Side-chain replacements in an antibody Fv modelled against a Micrococcales ATP-binding protein

The target was an ATP-binding protein from Micrococcales, possibly a single domain of it: MEIRIGIKHSPRELAFDTDSSAAEVRGVVEEAVSNGAALITLSDVKGHQYLVHTDAILYVELGGEGGRKVGFIS

The starting Fv, with VH and VL each numbered sequentially, was: VH: EVQLVQSGAEVKKPGESLKISCQAFGYSDDYLLIEWIRQMPGQGLEWIGLIIEENGRINYNENFKGQATLSADKSSSTAYLQWSSLKASDTAMYFCARIDLNGPLRSVLVYWGQGTMVTVSS VL: DVVMTQTPLSLPVTPGEPASISCTSGQSLVTLYGVNYLHWYLQKPGQSPKLLIYKASNRASGVPDRFSGSGSGTDFTLKISRVEAEDVGVYFCSQTYELPRTFGQGTKLEIK

The two are predicted to dock like this:
């Protein structure tokens, strides 16, 4: 599944493929935002980890083209 | 405090094109993020799409893909809605709006322009 | 797309009486931590929509306390405890859980 993250003050999205389900990714992001966590860690299919500051997230899109759609999460 | 000011009313003939503007004031200059919504006379609200100038992201409602074109100019803090080959059924009030990015109103469409009335008549 | 269904579509009310508007969504709008991305707007004649209630139950600044929102997940209600003449207009529910943004058909509140 492709994941795209809009980053505040960045002209580029962070984009990668994940083995996680849409529900799992949404759960990680929502938990971090709700709990005020400083960082979110997400992993791609190659095991690369992406550490994203929670306050820097403008939006998260799951599934990319033709996939599931999400609203803005910041 | 965010304010959205739209261009004035327009009267068009079928087949003509439309370009209306929405200028944003009073927010931090971090993002020009504008959503467009239209309302046909006596009817409900329809989301057209959104644009985020900073990263070039554009999302269209599938119903308007190929008709609507969104653009933005960061230097003037202005977003544009273009509509090709207008029909009488495109007669509507066109609003720009924006979500709040901070605080308890995050992800809520709080800020609305005054609307631009577009009349398409033969 | 998330379908938003409002009832009633027309709501004639005697001044001073209560009013209630229902909004149902085709899918859940609540997050794991209990936040509902369902909002209510009033559009008075000739005006832009104005936010009344955000995230199901929170009144926007300057909104009188006779307006209240309730519900979670797929079923939501807007209540006006005592309708006043200034409350005339069209009420919309809206979701910002996902794109495209979607709106209920609107409820026209009128004084009868």

All structures and binding effects were computed from models of the complex, and none was measured.

1. VH Arg106Gln + VL Tyr33Lys probably made no difference to predicted binding. VH Gln106 still touched target Ser74 but lost the arginine's hydrogen bond to its backbone. VL Lys33 lay against target Glu30 and Glu31, where the tyrosine had met Glu31 and Ser34. A backbone hydrogen bond gained by VL Leu99 may have offset those lost by VH Leu101 and Ser107. The starting design remained the reference.

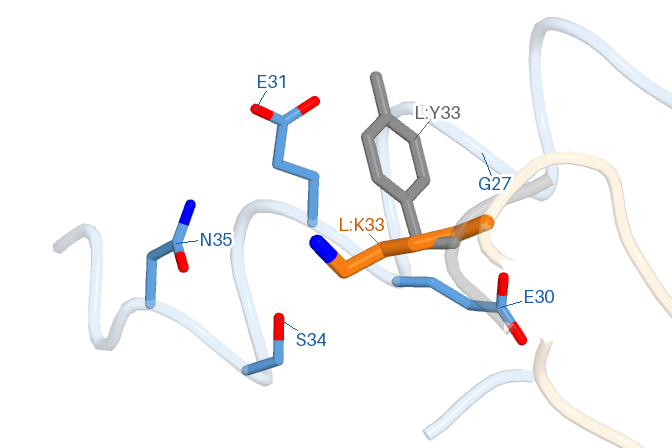
VL Tyr33Lys near target Glu30, Glu31 and Ser34, with the old side chain gray, the new one orange and target residues blue. These views use one predicted model apiece and draw its polar contacts as dashes; some don't hold up in repeat predictions, and the text doesn't count them.

2. Here was the deal with VH Asp30Tyr: it was predicted to bind worse. The aspartate had only grazed target His9, and the mutant could not be placed reliably on the target. So slight a contact did not explain the loss.

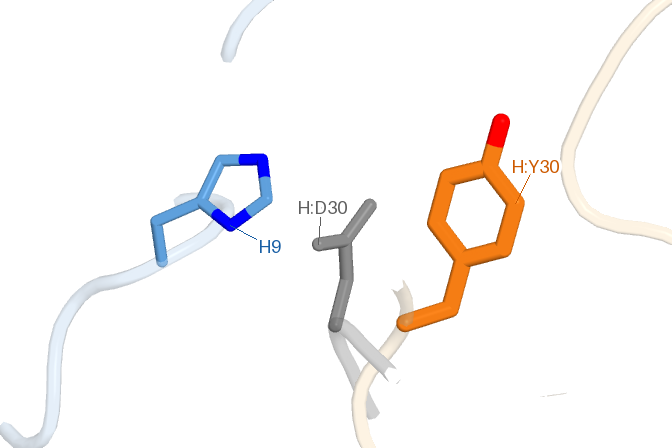
VH Asp30Tyr beside target His9, overlaid on the reference pose.

3. When VH Tyr31Glu was introduced, predicted binding weakened. The tyrosine had rested against target Lys8 and His9. A glutamate might seem a natural partner for lysine, but no dependable complex emerged. In this background, the added charge apparently did not make up for the ring.

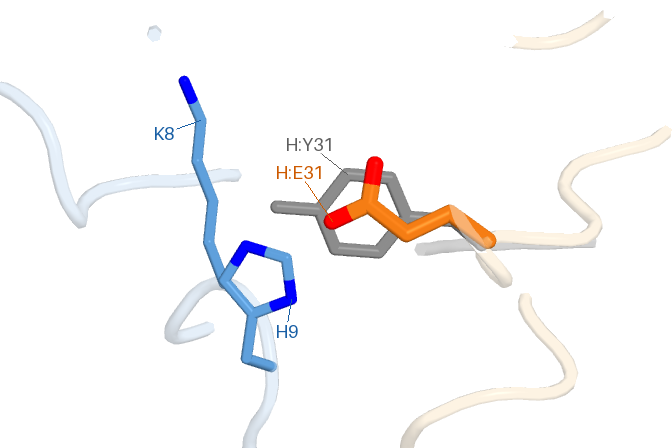
VH Tyr31Glu with target Lys8 and His9, overlaid on the reference pose.

4. VL Leu99Tyr probably impaired binding in the model. The leucine had brushed target Lys69, Val70 and Gly71, and with tyrosine the binding position became uncertain. There may have been too little room for an aromatic ring beside that stretch of the target.

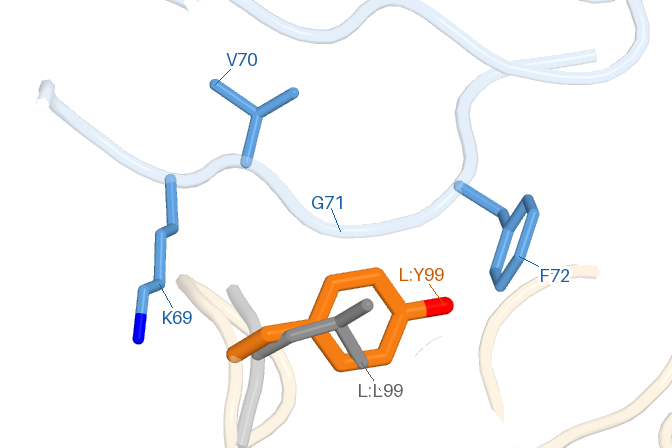
VL Leu99Tyr along target Lys69 to Phe72, overlaid on the reference pose.

5. For VH Ile52Leu + VL Glu98Pro, the prediction was weaker binding. VH Ile52 had nestled against target Leu58, Tyr59 and Phe72, while VL Glu98 met target Val70. The mutant had no trustworthy pose. Leucine branches differently from isoleucine and proline restricts the backbone, so either could have disturbed the fit.

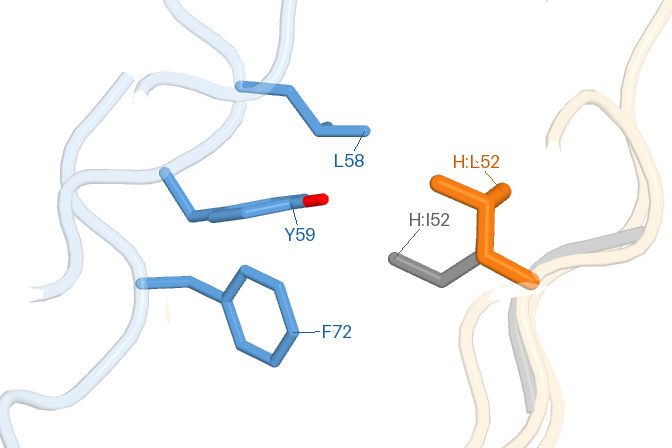
VH Ile52Leu among target Leu58, Tyr59 and Phe72, overlaid on the reference pose.

6. With VL Thr31Arg + Leu32Ile in place, binding was expected to weaken. VL Thr31 had contacted Glu30 on the target helix, and VL Leu32 had skimmed Gly27. Arginine could in principle have paired with that glutamate, but the model settled on no clear arrangement, leaving the cause unresolved.

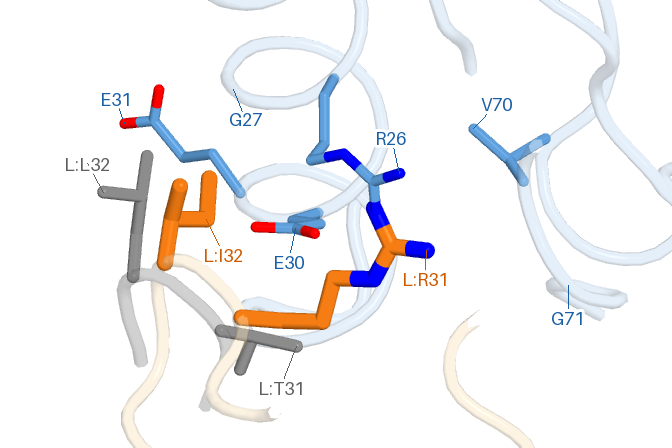
VL Thr31Arg + Leu32Ile near target Arg26, Gly27 and Glu30, overlaid on the reference pose.

7. VL Glu98Asp + Leu99Ile probably left predicted binding unchanged. The shorter VL Asp98 traded contact with target Val70 for a salt bridge to target Arg26, while VL Ile99 stayed at the fringe. Among other shifts, VH Ile52 lost target Phe72 and VH Leu101 lost target Leu58 and Ser74. Gains and losses seemed to cancel, and the reference stood.

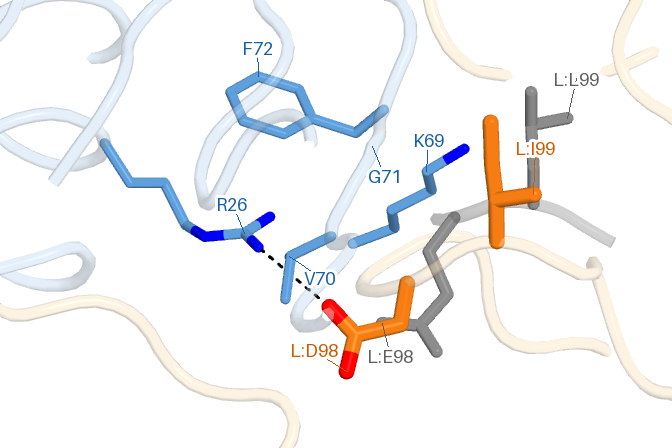
VL Glu98Asp + Leu99Ile with target Arg26, Val70, Gly71 and Phe72.

8. The story with VH Asn55Arg + VL Tyr33Phe was poorer predicted binding. VH Asn55 had leaned on target Pro11 and hydrogen-bonded to Tyr59, and VL Tyr33 had covered target Glu31 and Ser34. The mutant could not be positioned with confidence. Either the much longer arginine or the missing tyrosine hydroxyl could have been responsible.

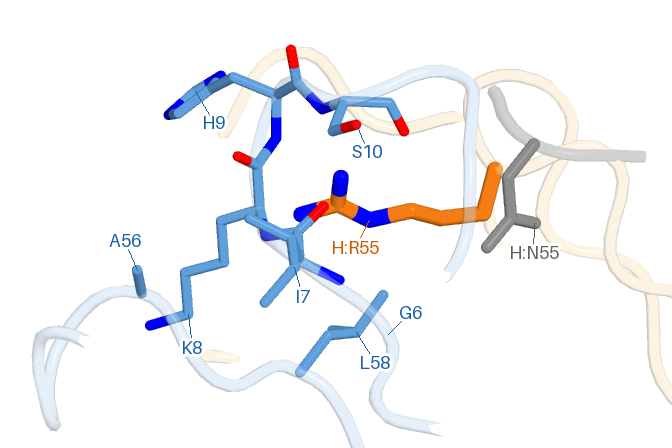
VH Asn55Arg near target Gly6 to Ser10 and Leu58, overlaid on the reference pose.

9. When VH Asn55Phe went in alone, predicted binding fell, again without a reliable pose. Phenylalanine is bulkier than asparagine and cannot make its hydrogen bond to target Tyr59. The result suggested that the site beside target Pro11 suited a compact polar side chain.

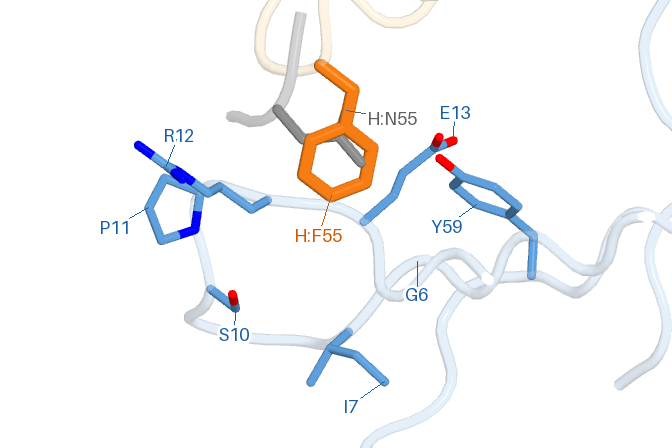
VH Asn55Phe near target Ser10, Pro11 and Tyr59.

10. VL Tyr37Lys probably improved binding in the model. The tyrosine had made no consistent contact, whereas the lysine lay against target Glu30 and formed a salt bridge with it. Elsewhere, VH Arg106 found the backbone of target Thr54 and Ile57, and VL Leu32 reached target Glu24, although VH Leu101 and Ser107 lost hydrogen bonds. This replacement alone produced the gain, most plausibly by complementing the acidic helix, and the mutant became the reference.

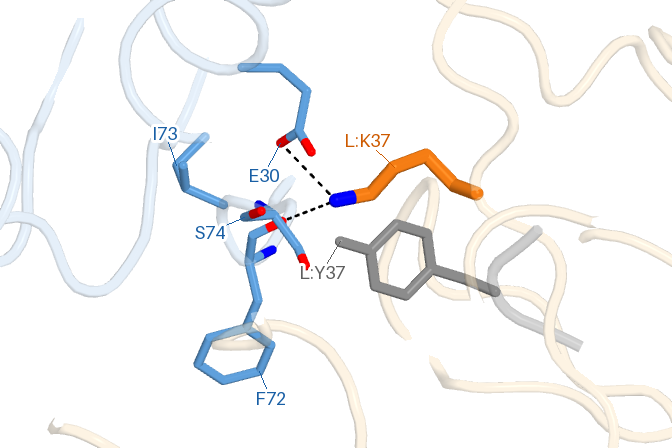
VL Tyr37Lys with target Glu30, Phe72, Ile73 and Ser74.

11. Here was the deal with VH Tyr31Arg + Ser107Arg: it was predicted to bind far worse. VH Tyr31 had contacted target Lys8 and His9, hydrogen-bonding to the latter's backbone, while VH Ser107 sat against target Phe72 with a backbone hydrogen bond to Ile73. No credible complex resulted. One arginine may have been repelled by target Lys8, or the other may have crowded a close backbone pairing.

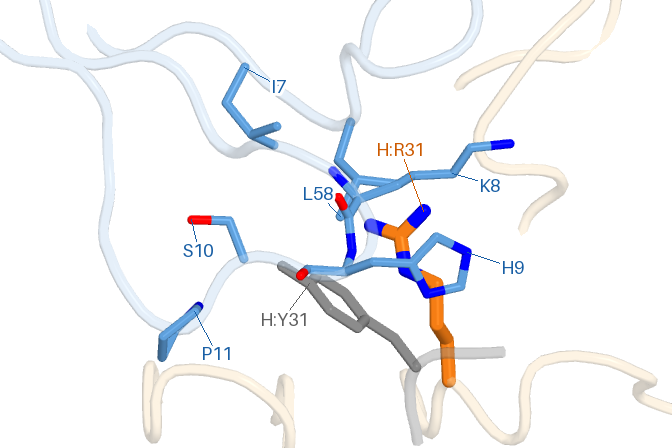
VH Tyr31Arg near target Lys8, His9 and Leu58, overlaid on the reference pose.

12. Once VH Pro104Asp + Arg106Trp were introduced, predicted binding improved. VH Pro104 had scarcely met target Ser74, and the aspartate made no lasting contact. In place of the arginine's hydrogen bonds, VH Trp106 spread across target Val33, Ile57, Ile73 and Ser74. A broad ring on that largely hydrophobic patch was the likelier source of the gain, though it was never tried alone. VL Tyr97 also regained a hydrogen bond to target Arg26. Both replacements joined VL Lys37 in the reference.

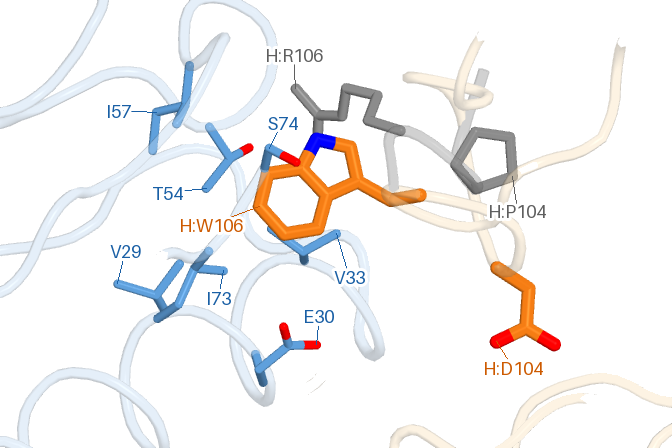
VH Pro104Asp + Arg106Trp with target Val33, Ile57, Ile73 and Ser74.

13. VH Ser107Asp + VL Glu98Met probably impaired predicted binding. VH Ser107 had by now been hydrogen-bonding to the backbone of target Ser74. The aspartate lost that bond and brought its negative charge close to target Glu30, a plausible penalty. VL Met98 was as peripheral as the glutamate had been, and VL Tyr97 lost its hydrogen bond to target Arg26.

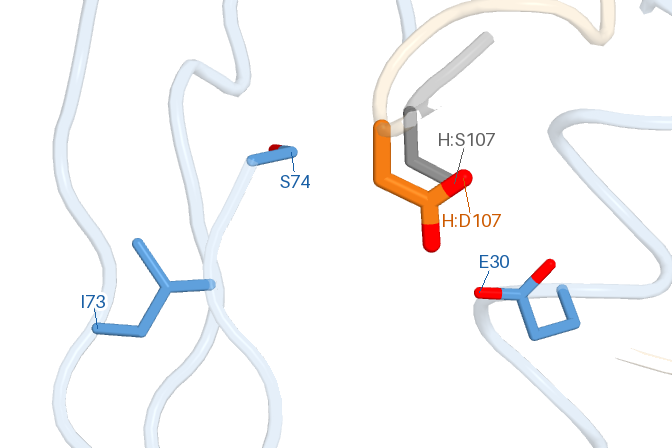
VH Ser107Asp with target Glu30, Ile73 and Ser74.

14. For VL Thr31Asn + Tyr33Gln, the model pointed to weaker binding. Both amides made hydrogen bonds, VL Asn31 to target Glu30 and VL Gln33 to the backbone of target Gly27. However, the threonine's contact with target Arg26 and the ring's contact with Val28 disappeared, as did a hydrogen bond from VL Lys55 to target Ser34. The new bonds apparently did not repay the altered fit along the helix.

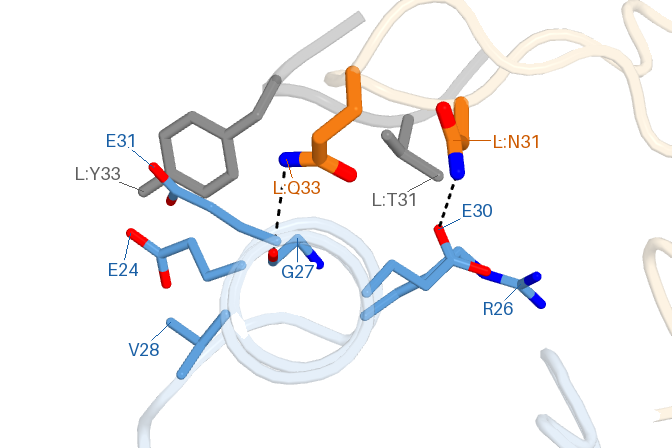
VL Thr31Asn + Tyr33Gln along target Arg26, Gly27, Val28, Glu30 and Glu31.

15. With VH Ile52Val + Asn55Gly introduced, predicted binding dropped sharply. Both original residues had engaged target Tyr59, the isoleucine through packing and the asparagine through a hydrogen bond, with the asparagine also touching target Pro11. The mutant's placement was unreliable. Trimming both side chains may have removed too much support around that tyrosine.

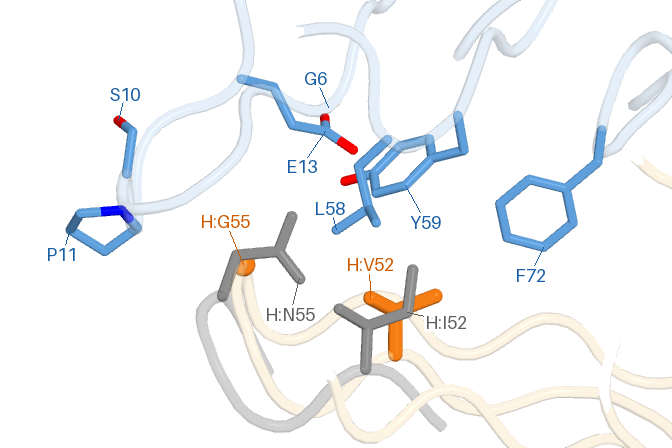
VH Ile52Val + Asn55Gly near target Pro11, Leu58 and Tyr59, overlaid on the reference pose.

16. VH Glu54Tyr + VL Tyr33Phe probably weakened binding greatly in the model. VH Glu54 had hydrogen-bonded to the backbone of target His9 and Ser10, and VL Tyr33 had lain over target Gly27, Val28 and Glu31. No convincing pose was found. A tyrosine may have been too large beside the His9 loop, but VL Phe33 had also appeared in mutant 8 and remained a suspect.

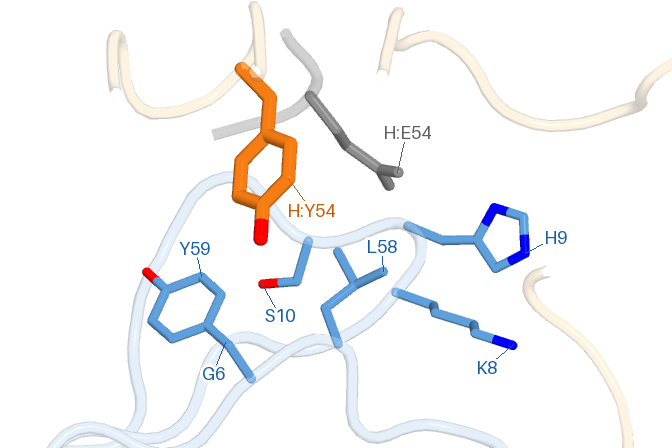
VH Glu54Tyr near target Lys8, His9 and Ser10.

17. Here was the deal with VH Tyr31Glu + Glu54Val: it was predicted to bind far better. VH Glu31 kept the tyrosine's contact with target Lys8, gave up Leu58, and hydrogen-bonded to both the backbone and side chain of His9. VH Val54 lacked the old glutamate's hydrogen bonds but fitted against target His9 and Ser10. VH Arg57 also gained a hydrogen bond to target Tyr59, and VH Leu101 reached target Lys8. Since VH Tyr31Glu alone had lowered predicted binding in mutant 3, context mattered. Perhaps removing VH Glu54 avoided having two acids at one loop, although the replacements adopted in between could also have helped. This mutant became the reference.

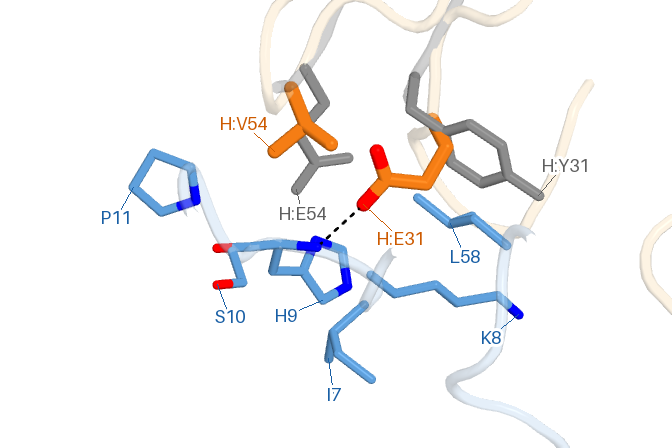
VH Tyr31Glu + Glu54Val with target Lys8, His9 and Ser10.

18. When VH Val54Gly + Arg57Tyr were introduced, predicted binding weakened greatly. VH Gly54 lost the valine's contacts with target His9 and Ser10 and merely grazed Pro11. VH Tyr57 still met target Tyr59 and hydrogen-bonded to Glu61, but a neutral ring could not preserve the arginine's salt bridges to target Glu13 and Glu61. Either loss could have driven the decline.

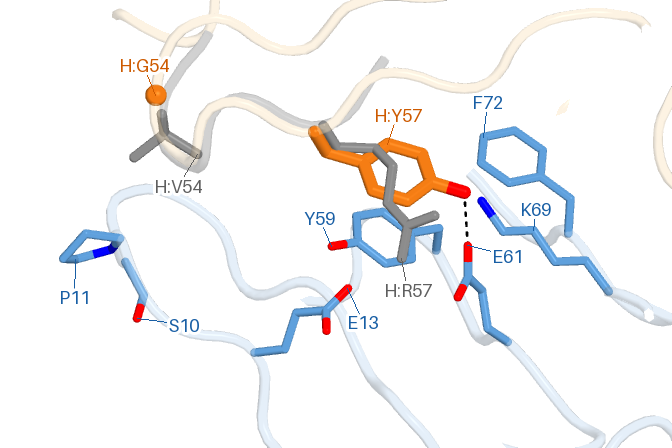
VH Val54Gly + Arg57Tyr with target Ser10, Pro11, Glu13, Tyr59 and Glu61.

The best design overall was mutant 17, carrying VH Tyr31Glu + Glu54Val + Pro104Asp + Arg106Trp and VL Tyr37Lys. It was predicted to bind far better than the starting design, although its modelled interface was only moderately confident.

Its sequence was: VH: EVQLVQSGAEVKKPGESLKISCQAFGYSDDELLIEWIRQMPGQGLEWIGLIIEVNGRINYNENFKGQATLSADKSSSTAYLQWSSLKASDTAMYFCARIDLNGDLWSVLVYWGQGTMVTVSS VL: DVVMTQTPLSLPVTPGEPASISCTSGQSLVTLYGVNKLHWYLQKPGQSPKLLIYKASNRASGVPDRFSGSGSGTDFTLKISRVEAEDVGVYFCSQTYELPRTFGQGTKLEIK

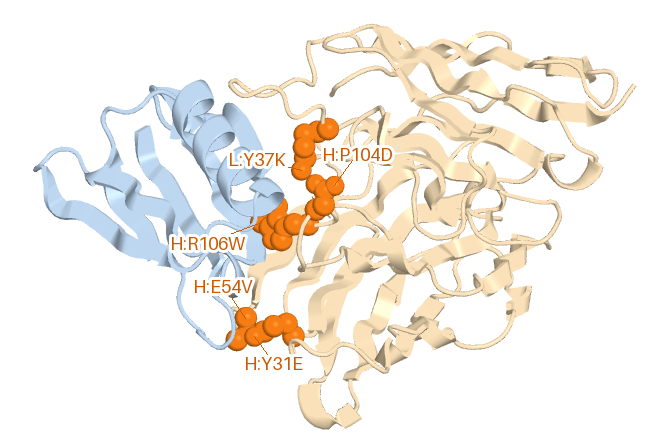
The final complex, with the target pale blue, the Fv pale orange and the side chains that differ from the start as orange spheres.

So what did this target want? The predictions favored positive charge opposite its acidic sites: lysine at VL 37 for target Glu30, and arginine at VH 57 for target Glu13 and Glu61. They favored a large aromatic at VH 106, over target Val33, Ile57 and Ile73, in a design that also had VH Asp104. At the target's Lys8 to Ser10 loop, they preferred hydrogen-bonding glutamate at VH 31 together with compact, nonpolar valine at VH 54.

They also favored keeping VH Ile52 and Asn55 around target Tyr59, a small neutral serine at VH 107, and VL Thr31 and Tyr33 along the helix. VH Leu50 and VL Leu99 against target Phe72, VH Leu101 against target Leu58, and VL Tyr97 against target Arg26 supplied further contacts.

The models argued against aromatic rings at VH 30, VH 55 and VL 99, and against glutamate at VH 31 as a lone replacement in the starting design. Less firmly, because these came in pairs, they disfavored an acid near target Glu30, arginine near target Lys8, tyrosine at VH 54, and glycine at VH 54 or 55.